Student: The target is an anti-sigma factor antagonist from Streptosporangiaceae: MRVIHRGHCSVLEVGGHLDFITAPTLTDHIDTLWEPSAGPRLVLELSQLTFYDSTALGVLAHTLQRVQATPTSRLLLAGVPDGLRHLLERTGLLAHFGLRDSTEQAVADLLSA

The starting antibody Fv is: VH: QVQLVQSGAEVKKPGSSVKVSCKASGGSMLDYTYHWVRQAPGQGLEWMGEILLEVDFIDYNQRFKGRVTITADESTSTAYMELSSLRSEDTAVYYCARRNTKVTDSAIDIWGQGTLVTVSS VL: DIVMTQTPLSLSVTPGQPASISCRSSQSLLSGDGKNALHWYLQKPGQSPQLLIYEASNRFSGVPDRFSGSGSGTDFTLKISRVEAEDVGVYYCMQEYSAPITFGQGTKLEIK

Here is the predicted structure of the unmutated complex.
């Protein structure tokens, strides 16, 4: 996992597995982005994920709810793999996320808002 | 065989609250997303919110934020919607509905019978 | 919010004649996998809504083949090839692309 700062945006690149073993690491990285007075403009770059399960859905749902609770924070998902998109769609969660095809699109949208 | 059975009709005064129940007759609640949709007399359908217990996710239509609470009790296979600070324009039939999260061709396909809530002084 | 606009809002049809209902969305409902998050429901008099068509064009189990859906992106159509008395009710399109979930205003179908 790698954090990249692009102006006022944070890009968190997540690769490999997202499951109950690795989810705490992702949650810890996301937690470092919340300052006492403001939440992040966050892009989760997911194109390198090779495994994901219901724990991955839980982390994404939790992150979304936290973003919704913080007026200054925003969340976009970039490069969502087809399998994960299907899981998000099947559960109805997909309708709650902003998706972009690429990190470049996601960052541009967050910086222009 | 699957049914969503809702609690009976209610008459309420302005300013009070109502809690409608929706009991499922089959399957684990963890396999479904439950939705609440209302319909004022002679009007269209309006989505109120949803709950997905599998990942502890709840979301509300912003229109009702602050007045609606959606909960569920897995042990009784029952979903609930509570609407507070009732006004006359909240007179409507309230539906619960669900979608299966474990099948490919999912959409909201099972609806409860509806619960009429009448708000009058 | 995605605004769903149905036309016509009312339709009076002689039995055996075709009917067509249009639904337009304020933004594209086409997901990255090529599916449209657009569904059609029928609410018969005194009943709960029932699913007819999911993902723009797929008939739900038990729905007669005289019902068909088409369209993609922002423009969708429900067609009934030959209207029968049992088809009376209000037809709704619904988008599940982006929360809040929103419905069209409804199209009331009556028999002439």

Tutor: Every structure and binding effect we discuss is a computed prediction rather than a measurement.

Student: With each chain numbered sequentially, what does the first step, heavy-chain K102Y, do?

Tutor: Predicted affinity is far lower. Heavy-chain Lys102, in CDR-H3, only grazes target Arg90, yet with tyrosine the complex cannot be placed reliably. The ring may be hard to accommodate, but the contacts do not establish why.

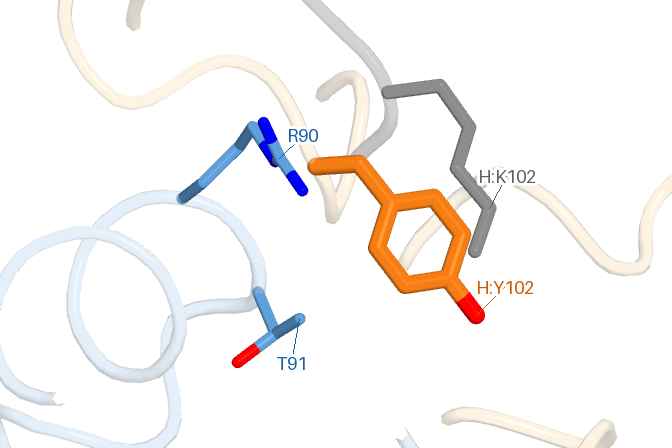
Heavy-chain K102Y is laid onto the earlier design's pose, with the old side chain gray, the new one orange and target Arg90 and Thr91 blue. Here and below, any dashes link polar atoms that lie close in one sampled model; only those that persist from model to model count as bonds in the text.

Student: What about heavy-chain F57Y, in CDR-H2?

Tutor: It brings a large predicted loss. The phenylalanine rests against target Ala61, Leu64, Gln65, Leu93 and His96, while tyrosine yields no dependable binding arrangement. This helical patch is substantially nonpolar, so burying a hydroxyl there may be costly.

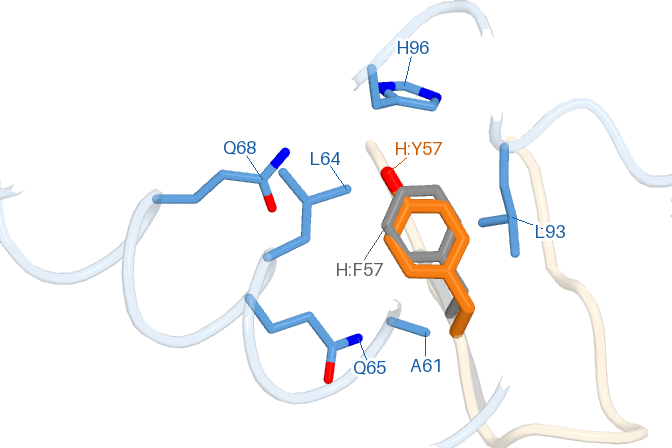
Heavy-chain F57Y is shown with target Ala61, Leu64, Gln65, Gln68, Leu93 and His96.

Student: How does light-chain G32K fare?

Tutor: Predicted binding is improved, and this variant becomes the incumbent. The CDR-L1 glycine scarcely reaches target Arg85, whereas lysine lies against it and forms a salt bridge with target Asp101. Light-chain Asp33 also gains a salt bridge to target Arg85 and a hydrogen bond to target His86, and heavy-chain Arg99 gains one to the backbone of target Arg90. The long, positive side chain plausibly anchors the loop.

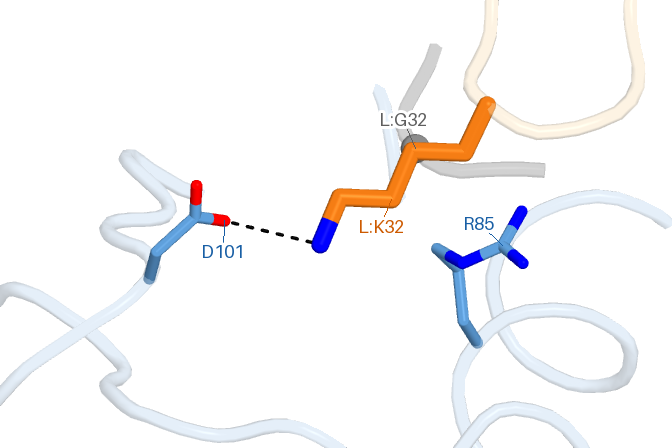
Light-chain G32K appears beside target Arg85 and Asp101.

Student: With that lysine carried forward, what does heavy-chain L52Q do?

Tutor: Predicted binding is essentially unchanged, so leucine stays. This CDR-H2 position trades nonpolar contact with target Leu93 for a hydrogen bond to the backbone of target Thr91. Heavy-chain Val55 picks up the Leu93 contact, which may even out the exchange.

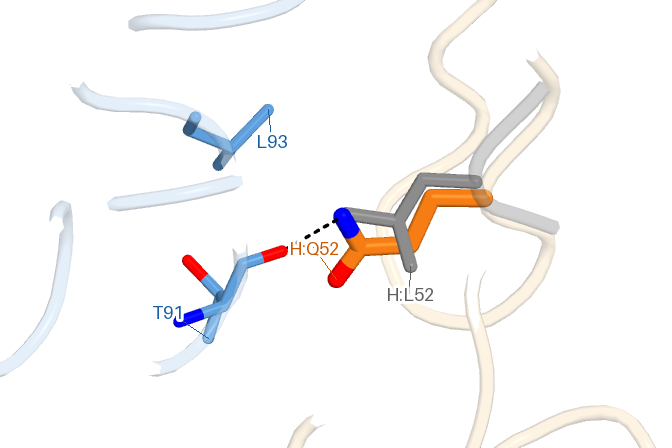
Heavy-chain L52Q is drawn with target Thr91 and Leu93.

Student: And heavy-chain D59G, in the same loop?

Tutor: The modelled interaction gets stronger, giving a new incumbent. Aspartate touches and hydrogen-bonds to target His96, while glycine only skims target Gln68 and His96. However, heavy-chain Leu52, Val55 and Phe57 gain contact with target Gly92, Leu93 and Gln68, respectively. Heavy-chain Val55 leaves target Gly58, and heavy-chain Asp56 loses its backbone bond to target Gln65. Removing the side chain perhaps lets the loop settle into a fit worth more than the lost bonds.

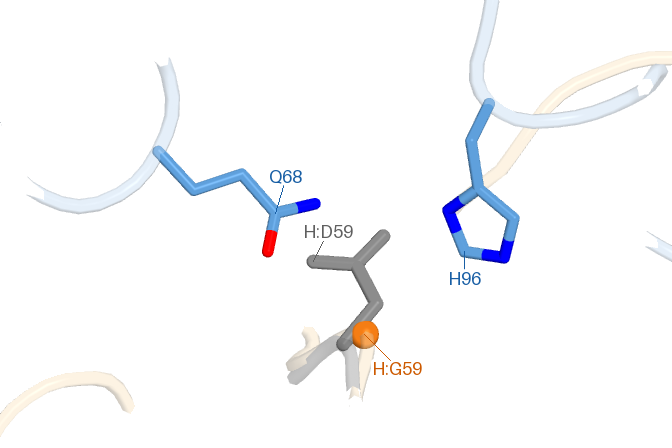
Heavy-chain D59G is shown near target Gln68 and His96.

Student: With both substitutions in place, how does heavy-chain F57M compare?

Tutor: It is computed to be strongly unfavorable. Phenylalanine spans target Leu64, Gln65, Gln68, Leu93 and His96, but methionine leaves the docking uncertain. Being nonpolar is apparently insufficient, and the broad, rigid ring may be what suits this surface.

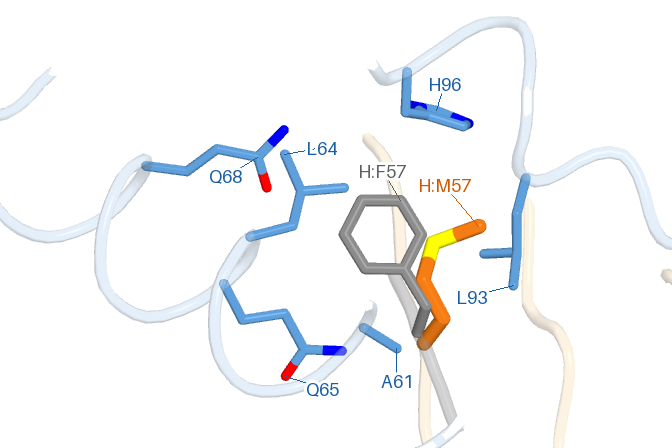
Heavy-chain F57M appears among target Ala61, Leu64, Gln65, Gln68, Leu93 and His96.

Student: What happens with light-chain S98L, in CDR-L3?

Tutor: Predicted affinity stays about level, and the incumbent stands. Serine brushes target Ala95, and leucine adds only a glancing touch on target Phe97, probably burying too little surface to matter.

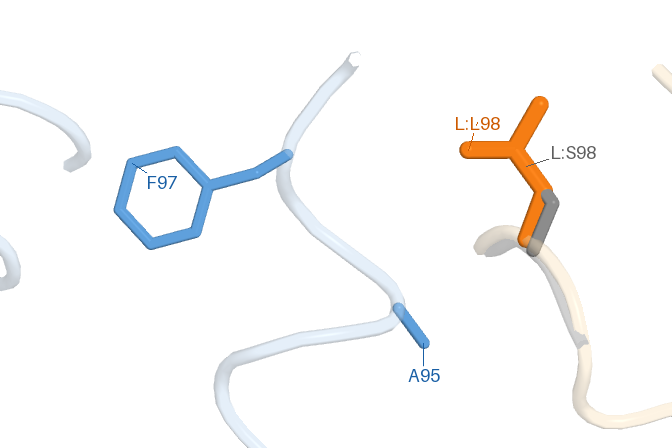
Light-chain S98L is drawn beside target Ala95 and Phe97.

Student: And heavy-chain R99Y, in CDR-H3?

Tutor: Predicted binding is reduced. Arginine hydrogen-bonds to the backbone of target Arg90, and tyrosine reaches the backbones of both Glu89 and Arg90. Yet heavy-chain Leu52, Val55 and Phe57 lose contact with target Gly92, Leu93 and Gln65, respectively. Fitting the ring may disturb the neighboring loop more than the added bond repays.

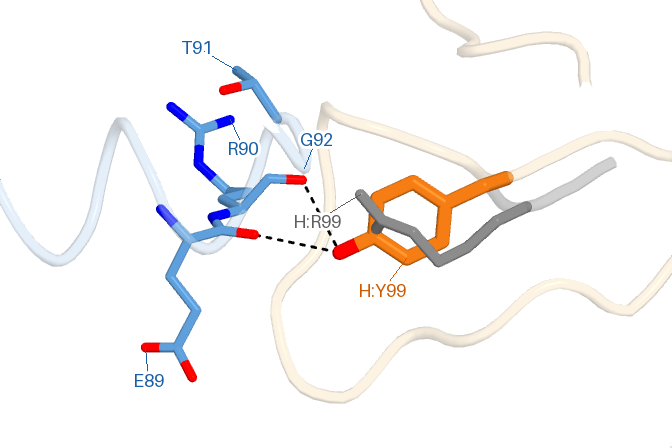
Heavy-chain R99Y is shown with target Glu89, Arg90, Thr91 and Gly92.

Student: What does light-chain E96V do?

Tutor: It is computed to be roughly neutral and is not kept. Either side chain at this CDR-L3 position is only marginally in touch with target Ala95. Heavy-chain Glu50 loses its packing against target His96, while heavy-chain Lys102 moves clear of the similarly charged target Arg90, effects that might cancel.

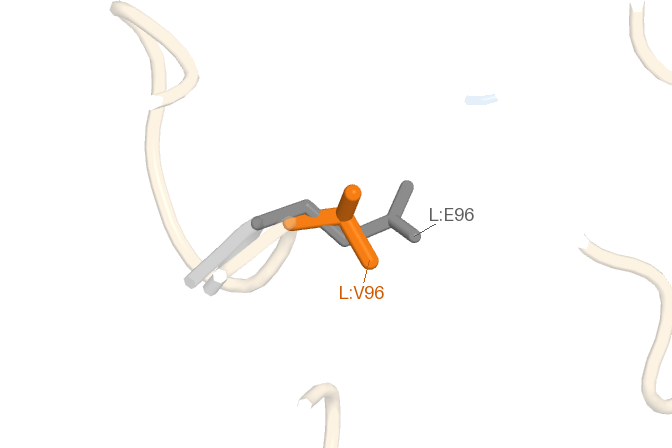
Light-chain E96V is shown with no target residue close enough to draw.

Student: How about light-chain A99H?

Tutor: The modelled interaction gets much weaker. Both residues make a backbone-to-backbone hydrogen bond with target Ala95 and sit against target His96, so their own contacts do not explain it. Elsewhere, heavy-chain Glu50, Leu52 and Val55 lose packing against target His96, Gly92 and Leu93, respectively. The larger histidine may act as a wedge where alanine allows a close approach.

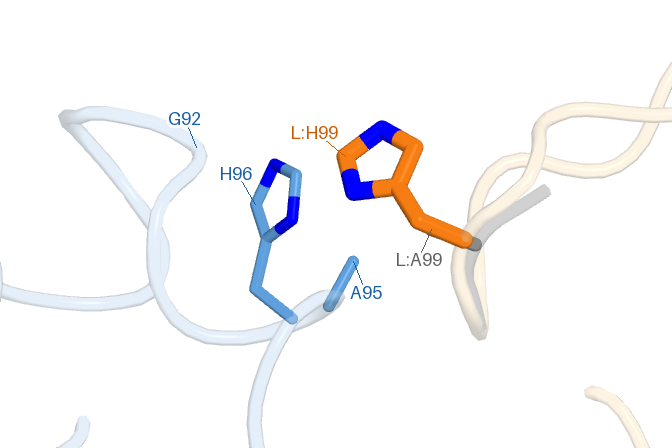
Light-chain A99H appears with target Gly92, Ala95 and His96.

Student: What comes of heavy-chain I58T?

Tutor: There is no clear predicted gain or loss, so isoleucine remains. Its backbone hydrogen-bonds to target Gln65, whereas threonine only grazes target Gln65 and Gln68. Some nearby packing is lost, but the backbone of heavy-chain Asp56 takes over the Gln65 bond and heavy-chain Arg99 gains one to the backbone of target Thr91, possibly compensating.

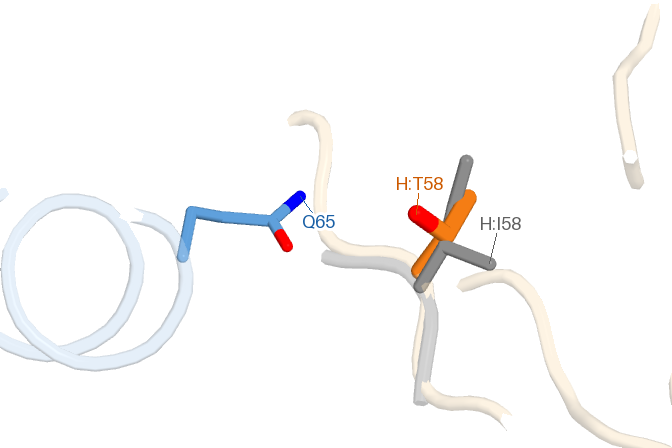
Heavy-chain I58T is drawn next to target Gln65.

Student: What is the result of heavy-chain K102S?

Tutor: Predicted binding is about the same, leaving the incumbent in place. Lysine sits near the likewise positive target Arg90. Serine makes no lasting contact, although heavy-chain Thr101 now leans on that arginine. Any repulsion relieved seems minor.

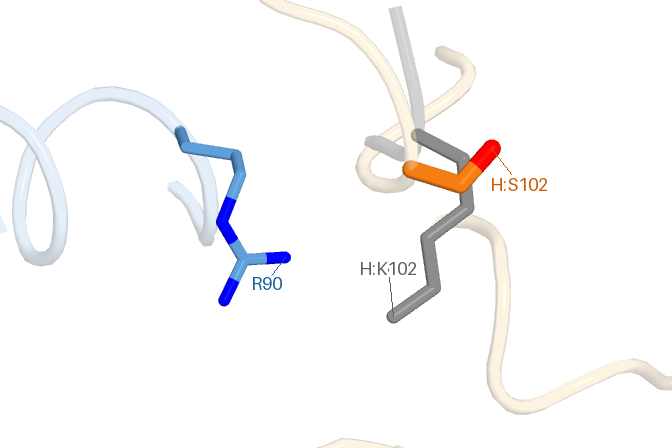
Heavy-chain K102S is shown beside target Arg90.

Student: And a negative charge there, with heavy-chain K102D?

Tutor: Predicted affinity again hardly moves, and lysine is retained. Aspartate could in principle pair with target Arg90, but it finds no stable partner. Since lysine, serine and aspartate fare alike, tyrosine's cost more likely reflects its bulky ring than the loss of charge.

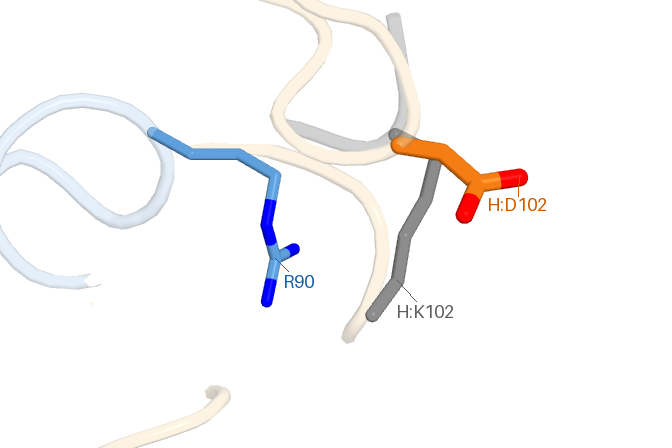
Heavy-chain K102D is drawn with target Arg90.

Student: How does light-chain S98A turn out?

Tutor: The modelled interaction is practically unchanged, and serine stays. Alanine, like serine and leucine, only brushes target Ala95, which suggests a tolerant position at the rim of the interface.

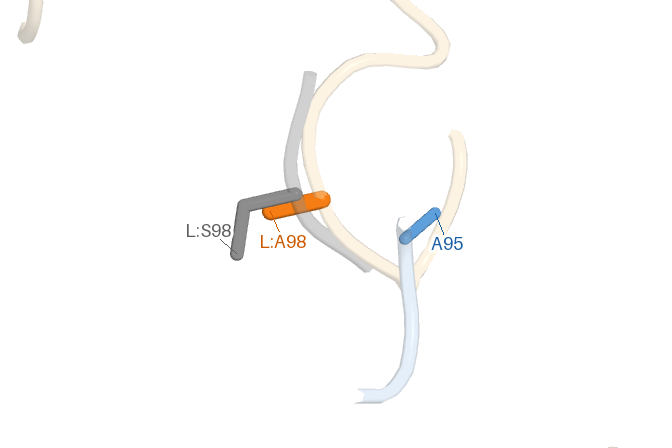
Light-chain S98A appears near target Ala95.

Student: What does heavy-chain F57Y do on the present incumbent?

Tutor: Predicted affinity is lower, though the drop is smaller than on the starting design. Tyrosine keeps phenylalanine's partners, adds target Ala61, and hydrogen-bonds to target Gln68 and His96. However, heavy-chain Leu52 and Val55 come away from target Gly92 and Leu93. Shedding the hydroxyl's water and shifting the loop may cost more than the bonds return.

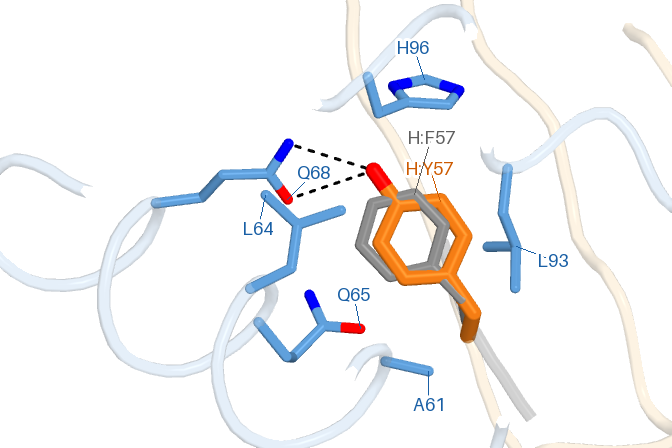
Heavy-chain F57Y is drawn among target Ala61, Leu64, Gln65, Gln68, Leu93 and His96.

Student: What about the charge reversal light-chain D33K?

Tutor: That step is computed to be unfavorable. Aspartate forms a salt bridge with target Arg85 and a hydrogen bond with His86, despite lying near the negative Glu89. Lysine keeps only the His86 bond, and light-chain Lys32 now has its charge close to target Arg85. Pairing with that arginine appears to matter more than escaping the glutamate.

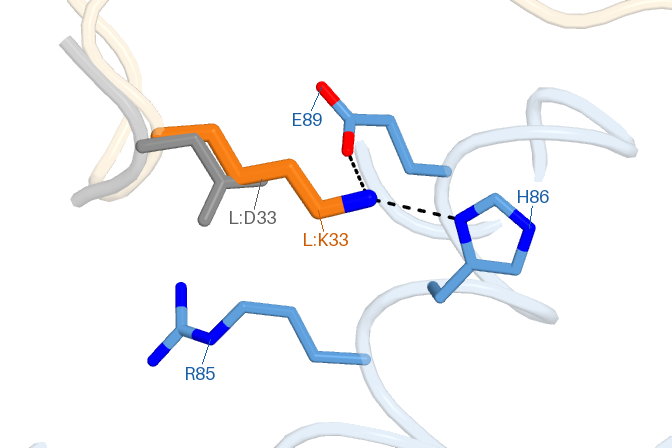
Light-chain D33K is shown with target Arg85, His86 and Glu89.

Student: And heavy-chain T101D?

Tutor: Predicted binding is sharply reduced. Both residues hydrogen-bond through their backbone to target Arg90 and rest against target Thr91, so the direct contacts offer no explanation. Heavy-chain Leu52 and Val55 again lose target Gly92 and Leu93, but that also happens with the neutral I58T. One possibility is the cost of partly burying a charge.

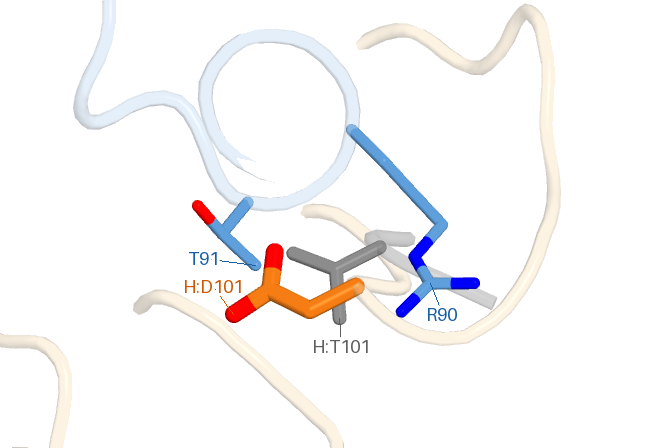
Heavy-chain T101D appears beside target Arg90 and Thr91.

Student: Which design ranks best overall?

Tutor: It is the one carrying light-chain G32K and heavy-chain D59G, which has a confidently modelled interface and far higher predicted affinity than the start: VH: QVQLVQSGAEVKKPGSSVKVSCKASGGSMLDYTYHWVRQAPGQGLEWMGEILLEVDFIGYNQRFKGRVTITADESTSTAYMELSSLRSEDTAVYYCARRNTKVTDSAIDIWGQGTLVTVSS VL: DIVMTQTPLSLSVTPGQPASISCRSSQSLLSKDGKNALHWYLQKPGQSPQLLIYEASNRFSGVPDRFSGSGSGTDFTLKISRVEAEDVGVYYCMQEYSAPITFGQGTKLEIK

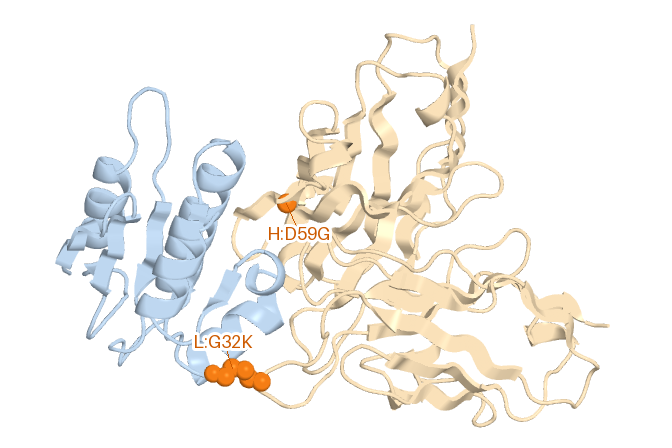
The whole final complex shows the target in pale blue, the binder in pale orange and the side chains that differ from the start as orange spheres.

Student: What does this target want from a binder?

Tutor: The predictions favor nonpolar side chains over the helical surface around target Leu64, Leu93 and His96. That means phenylalanine at heavy-chain 57, supported by heavy-chain Leu52 and Val55, with glycine rather than aspartate at 59. They also favor complementary charges, with light-chain Lys32 facing target Asp101 and light-chain Asp33 facing target Arg85. Heavy-chain Arg99 and an uncharged Thr101 hold the stretch around target Arg90, while a small light-chain Ala99 suits target Ala95 and His96.

They disfavor tyrosine or methionine at heavy-chain 57, tyrosine at heavy-chain 99 or 102, aspartate at heavy-chain 101, lysine at light-chain 33 and histidine at light-chain 99. On this surface, they suggest keeping a close fit ahead of adding hydrogen bonds.